# Fitting a helical minibinder to a YecA family protein

The site on this target, a YecA family protein from Gammaproteobacteria, posed a problem of mixed chemistry. Its helices presented leucine, isoleucine, valine and tyrosine side chains interspersed with aspartates and glutamates. Nonpolar surface is favorable to bury, whereas carboxylates are costly to take out of water, and a binder had to deal with both in one footprint.

Target sequence: MEAVVIVEFNDIADAFIRANLMGSPAELHGVLCGRISGGEHLSEDKLVAVVAEFLDVGLERVEDLGDMLPELYRFSVGQICSSGFEFLPLLPDDDFSLNERLSSLGEWCQGFLFGLGNSGLSVETELTGDIADALGDLASISHVGTLEDENGEEEDEVSYTELVEYVRVAILLIYAELHVPEDHSSPTVH

Starting binder, 66 residues in three helices and their connecting loops: METEKEKLKARRRGILRRLKNNDGIKKFFEAIKNGEEYDFDDDARETLSETKEEIKEVRKELEKLQ

Backbone model:
């Protein structure tokens, strides 16, 4: 029996700092969730390779992240695949500025789309219109971090919260639609 | 006659369609695309909350069919 360690945003951020790596913790979590949602099962060696490609560094640099990486992967599998877990994108807490939190949410969505696109789903796989629309919404969120509004703090806080709640629902619906492991060869290109 | 798996897939597609057809949610994402501000209204928040609860049941049922 394997224990699943709870992972938080700051655990990833601290590991990047200790390894002297540049990267978005939110984006990394998104990439892994996207791979998982596409039906991939990543061995330890494959996980290192995926992250090395994502960070554009050598494999040995990824190994400098230590146990954080396999712990994050197992945690992400639980979040996406287990009905006993609540899914929540790993994002900076309220000690970070709203702009930093919005930027991280956008990076998370970008990472998810990247990971899903590289997950072994056929690019010719026909997606339902509702799923395609949901993916488009994630793409829209990925661009929100460039909005500059010094005077809308309260309204921006409500929008951020609602965007996070939308992502939580949308990811699980996308996963539920795409989790047909033996049947992904059927769709046609539109 | 549908299989239990097909009935469950139809249920989750209905949940997604309900979410995407909510006028408040549509207006919210259109405002984002136009660089405008728009908050979720109470109806949109209620729809989002209800779909969150519904998807939890769909996840449980899908897991049982695996």
């Amino acid at each position: 029996m394997e224990a699943v360690v709870i992972v938080e945003f700051n655990d990833i951020a601290d590991a990047f700092i200790r390894a002297n790596l540049m990267g978005s913790p939110a984006e990394l979590h998104g990439v892994l969730c996207g791979r998982i949602s596409g039906g991939e099962h990543l061995s330890e060696d494959k996980l290192v390779a995926v992250v090395a490609e994502f960070l554009d560094v050598g494999l040995e640099r990824v190994e400098d992240l230590g146990d954080m990486l396999p712990e994050l992967y197992r945690f992400s599998v639980g979040q996406i695949c287990s009905s006993g877990f609540e899914f929540l994108p790993l994002l900076p807490d309220d000690d970070f500025s709203l702009n930093e939190r919005l930027s991280s949410l956008g990076e998370w969505c970008q990472g998810f789309l990247f990971g899903l696109g590289n997950s072994g789903l056929s690019v010719e796989t026909e997606l339902t219109g509702d799923i395609a629309d949901a993916l488009g919404d994630l793409a829209s969120i990925s661009h929100v971090g460039t909005l500059e509004d010094e005077n809308g703090e309260e309204e921006d806080e409500v929008s951020y919260t609602e965007l996070v709640e939308y992502v939580r629902v949308a990811i699980l619906l996308i996963y539920a639609e795409l989790h047909v492991p033996e049947d992904h060869s059927s769709p046609t290109v539109h | 006659m549908e299989t239990e798996k097909e009935k469950l897939k139809a249920r989750r597609r209905g949940i997604l369609r309900r979410l995407k057809n909510n006028d408040g949610i549509k207006k919210f994402f259109e405002a984002i695309k136009n660089g405008e501000e728009y908050d979720f209204d109470d109806d949109a928040r209620e729809t989002l909350s209800e779909t969150k609860e519904e998807i939890k049941e769909v996840r449980k049922e899908l897991e049982k069919l695996q």

All structures and binding effects described here were computed, and none was measured. Each mutant was made from the reference, meaning the best design up to that point, and was compared with it.

## The faces of the three helices

F29N, in the binder's second helix, came out behind the starting design in the prediction. Neither protein could be placed reliably on the target, so there were no trustworthy contacts to compare. Asparagine is smaller, more polar and less suited to a helix than phenylalanine, and any of those differences could have mattered.

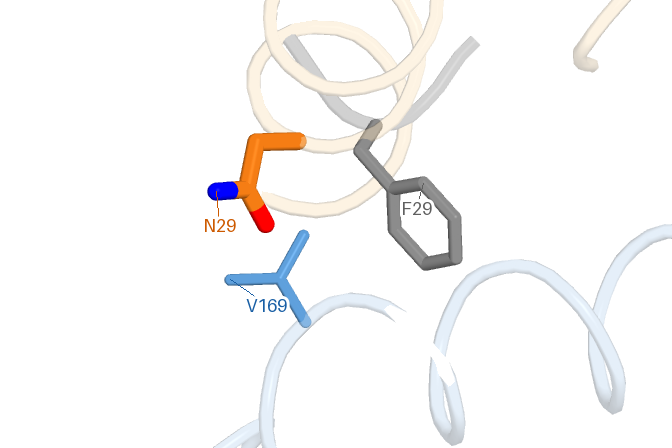
F29N near target V169, with the old binder superposed on the new pose, the old side chain in gray, the new one in orange and target residues in blue. Dashes in these pictures mark polar contacts in a single prediction; the description keeps to bonds found in a majority of the models.

In the first helix, L16H also fell behind. The binding mode remained uncertain, and it was only an inference that the polar imidazole was a poor substitute for leucine's nonpolar surface.

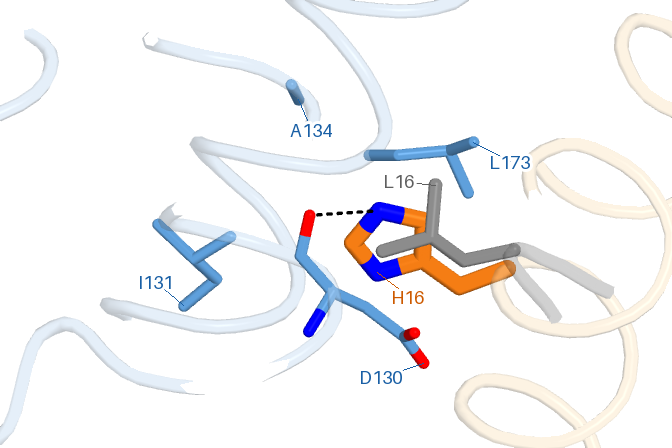
Binder replacement L16H with target D130, I131, A134 and L173.

The prediction put R12H, one turn earlier, behind the start as well. Histidine shortened the side chain and gave up most of its positive charge, plausibly a handicap against an acidic target, but no dependable pose was available to test that idea.

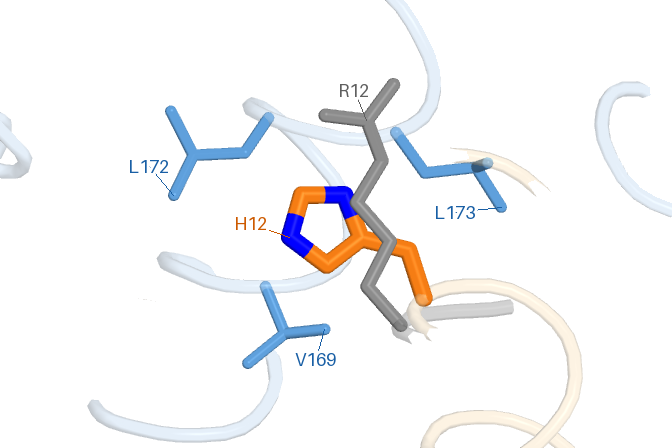
R12H with target V169, L172 and L173, the old binder overlaid on the new pose.

R45N, in the third helix, likewise came out behind. It removed a positive charge and introduced a weak helix former, although the unsettled docking again left the cause open.

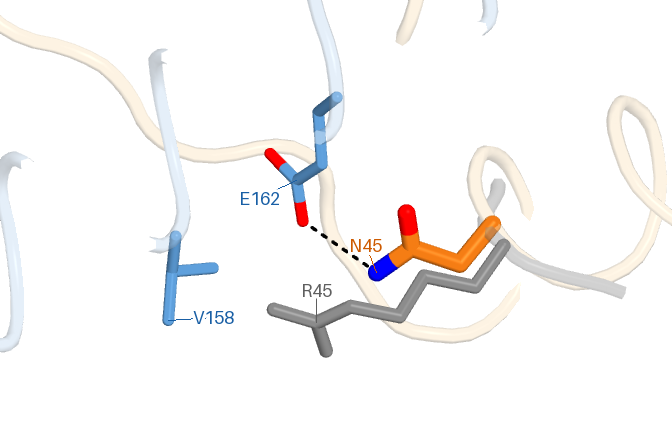
R45N shown with target V158 and E162.

Back in the second helix, F29W finished behind the start, which remained the reference. The model still gave no reliable contacts. Since a larger aromatic and a small amide had both lost ground here, the position seemed to prefer something of phenylalanine's size and character.

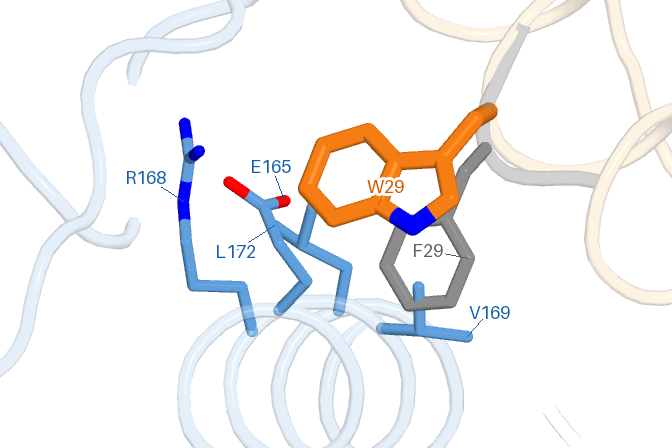
F29W with target E165, R168, V169 and L172, the old binder superposed on the new pose.

## The loop before the third helix, and the amino-terminal edge

D39S came out far ahead in the prediction and became the reference. The complex now had a well-defined pose, in which S39, in the loop between the binder's second and third helices, only grazed target S159 and E162. So slight a contact suggested that the benefit lay in removing the aspartate, which in this pose would have brought a carboxylate near target E162. A change in the loop's preferred shape may also have contributed.

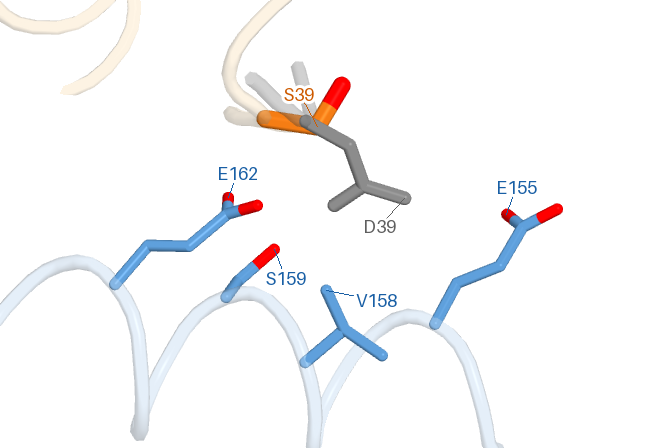
D39S with target E155, V158, S159 and E162.

Near the start of the first helix, E6T dropped far behind this new reference. Binder E6 had been close to target E182, an apparently unfavorable pairing, yet with threonine the binder lost its well-defined placement. The contacts did not explain this. Possibly the β-branched threonine weakened the helix, or the glutamate had helped stabilize the binder's lysine-rich stretch.

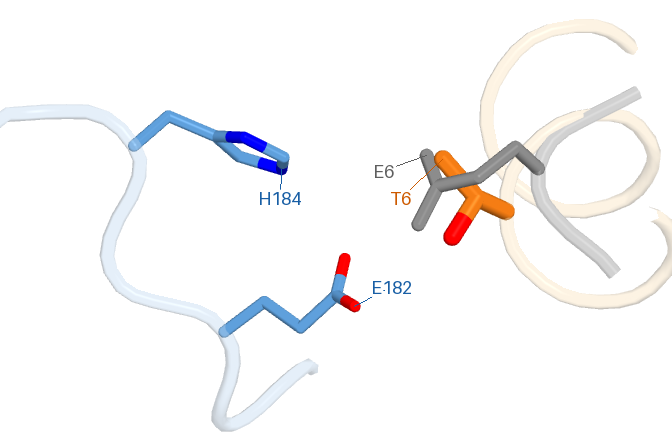
E6T with target E182 and H184, the mutant overlaid on the earlier design's pose.

The loop replacement E37K moved ahead in the prediction and was carried forward with D39S. Binder E37 had sat near two like charges, target E155 and D156, whereas the lysine formed a salt bridge with E155. Turning repulsion into attraction was the likely reason for the gain. Farther away, binder E6 no longer lay close to target E182, and binder R12 lost its hydrogen bond to the backbone of target A176.

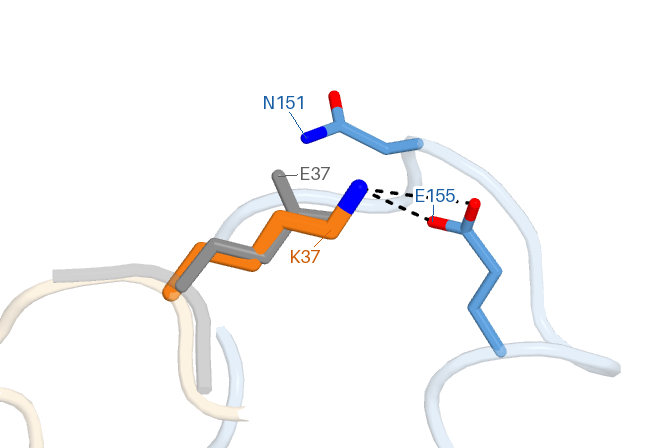
E37K beside target N151 and E155.

## Nonpolar side chains in the second helix and loop

I32Y, in the second helix, came out far behind. The isoleucine had rested against target S140, while the tyrosine reached target I141, V144, L147 and L163. Binder K33 took up the contact with S140, and binder R12 regained its hydrogen bond to target A176. These added contacts did not account for so large a setback. The ring may have been too bulky for a comfortable fit, or its hydroxyl costly to bury among nonpolar groups.

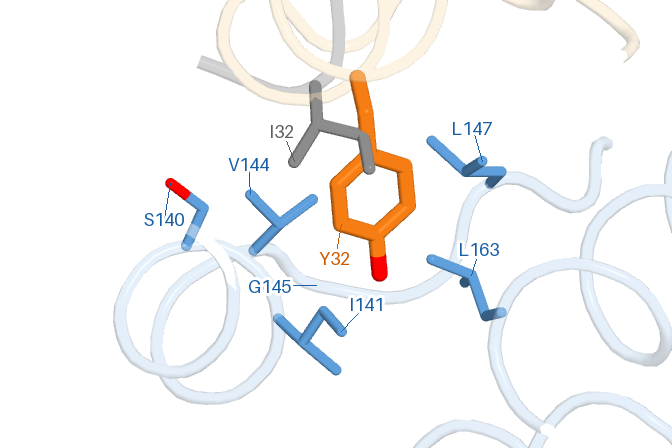
I32Y among target S140, I141, V144, L147 and L163.

With F40M, in the loop, the binder came out ahead, and this mutant became the reference. Both side chains lay against target E162, and the backbone hydrogen bond from position 40 to that glutamate persisted. The differences were in the neighbors: binder F28 gained packing against target E162, K37 against E155 and Y38 against V144, while binder F29 lost its contact with target L163. The flexible methionine may have let the region settle more comfortably than the rigid ring had.

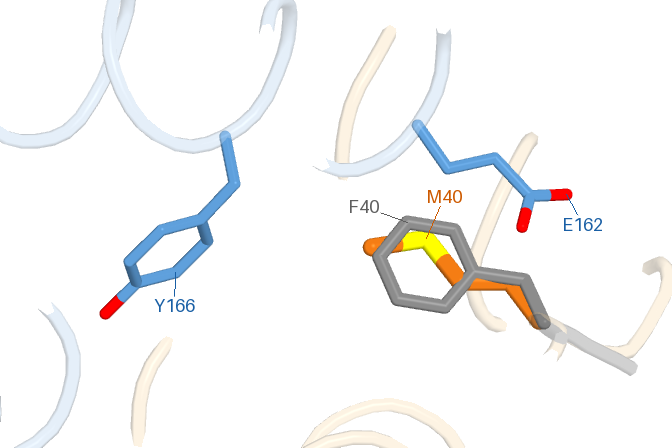
F40M with target E162 and Y166.

## Along the third helix

K52Y came out about level with the reference and was not kept. The lysine had touched target V169 and formed a salt bridge with target E165, but it also lay near the positive charge of target R168. Tyrosine instead made hydrogen bonds to target E86 and R168 and lay against R168, V169 and L172. Elsewhere, binder L19 met target V169 and binder I25 met target Y166, while binder K20 and Y38 lost their contacts with target A134 and V144, respectively. The gains and losses appeared to cancel.

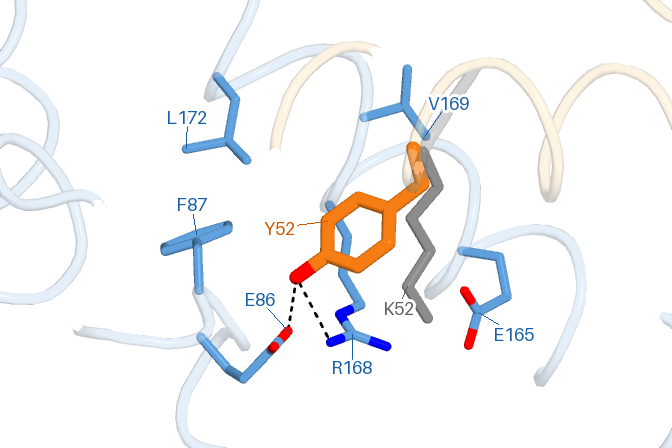
K52Y with target E86, F87, E165, R168, V169 and L172.

The prediction placed I55P far behind. Binder I55 had covered target L172 and L173, and the mutant could no longer be docked with any certainty. Proline lacks the amide hydrogen needed within a helix, so it probably distorted the backbone as well as removing a well-matched nonpolar side chain.

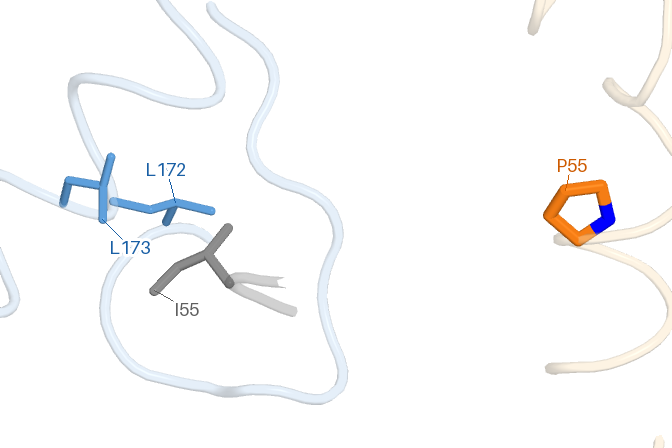
I55P with target L172 and L173, the mutant superposed on the earlier design's pose.

One turn earlier, T51S came out ahead and joined the replacements in the reference. Threonine had been in firm contact with target V169, which serine only brushed, and binder K37 lost its packing against target E155 while keeping the salt bridge. The lighter contact offered no direct explanation. Removing the methyl group may have eased the fit of this helix against the target, or simply relieved it of a β-branched residue.

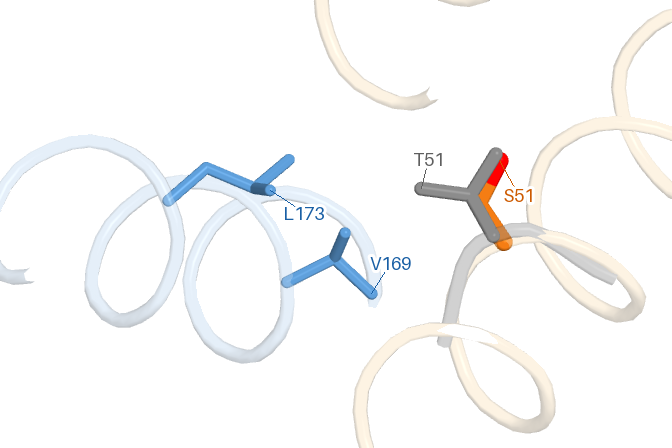
T51S beside target V169 and L173.

## The margins of the interface

K56E, also in the third helix, fell behind in the prediction. Neither lysine nor glutamate held a persistent contact with the target, and the only new contact was a distant one between binder R13 and target V180. The charge reversal may have weakened long-range attraction to the acidic target, or clashed with the binder's own nearby glutamates.

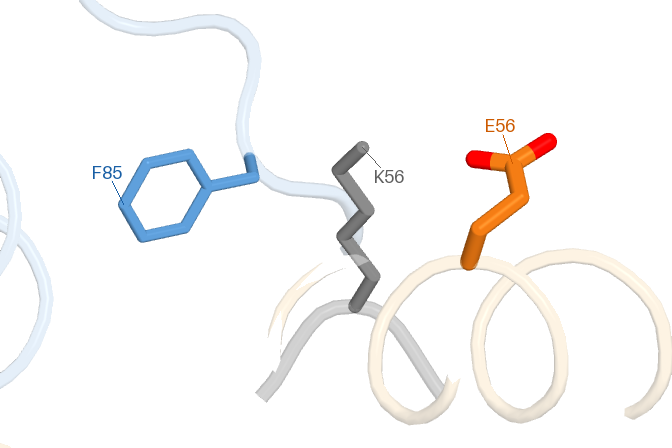
K56E shown with target F85.

In the first helix, K9M came out far behind. Position 9 made no lasting contact with the target before or after, although binder Y38 lost its packing against target V144. That alone hardly explained the size of the effect. Loss of a positive charge and exposure of a nonpolar side chain were both possible causes.

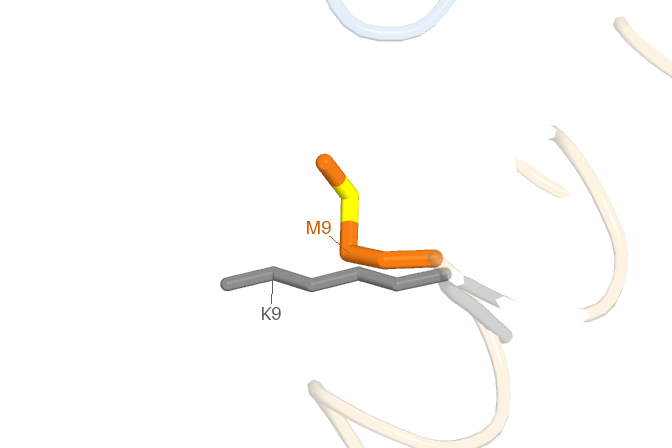
K9M with the old binder overlaid on the new pose and no target residue near enough to be drawn.

Y38I, in the loop, finished behind the reference. The tyrosine had spread across target V144, S159 and L163, and its backbone had made a hydrogen bond to S159. Isoleucine kept only that hydrogen bond, suggesting that the shorter, branched side chain could not span the surface the ring had covered.

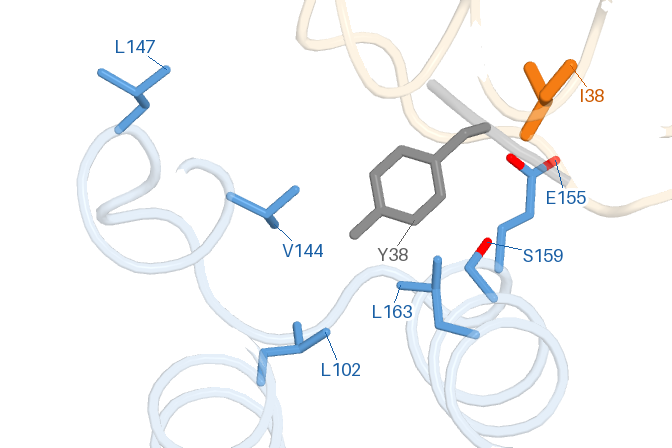
Y38I with target L102, V144, L147, E155, S159 and L163.

## The interface as a whole

The best design was D39S/E37K/F40M/T51S, which came out far ahead of the start in the prediction and had a confidently modelled interface.

Its sequence: METEKEKLKARRRGILRRLKNNDGIKKFFEAIKNGEKYSMDDDARETLSESKEEIKEVRKELEKLQ

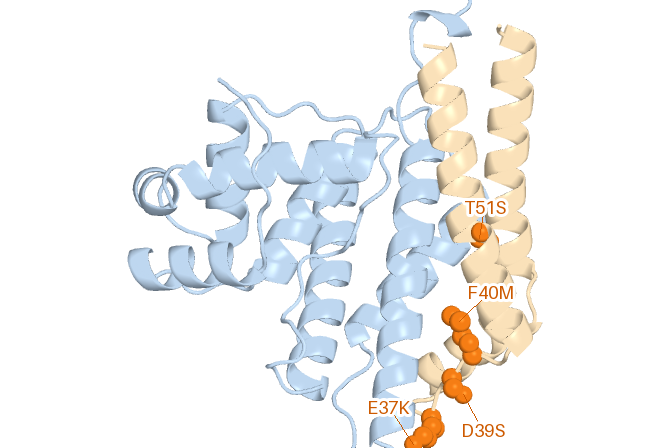
The whole final complex, with the target in pale blue, the binder in pale orange and the side chains that differ from the start as orange spheres.

The predictions favored a nonpolar center supplied by all three helices. Aliphatic side chains at binder I15, L16, L48 and I55 together covered target I131, Y166, V169, L172 and L173. Aromatic rings at binder F28, F29 and Y38 extended that cover over target I141, V144 and L163, with I32 alongside at target S140.

Around this center, the favored design met acidic groups with basic ones. Binder R17 paired with target D130, K20 with D137, K37 with E155 and D156, R45 with E162, and K52 with E165, although tyrosine served about equally well at position 52. Binder R59 and E63 added hydrogen bonds to the target segment from I80 to S83. Several of these positions were never varied, so their importance rested on the modelled contacts alone.

For a binder to this site, the predictions favored a small neutral residue at 39, a positive charge at 37, an aromatic ring at 38, a flexible nonpolar chain at 40 and a small side chain at 51, while keeping L16 and F29. They disfavored acidic loop residues facing the target's carboxylates, a bulky tyrosine at 32 and proline within the third helix. They also argued against giving up the charged residues at 6, 9, 12, 45 and 56, even where those made no steady contact with the target.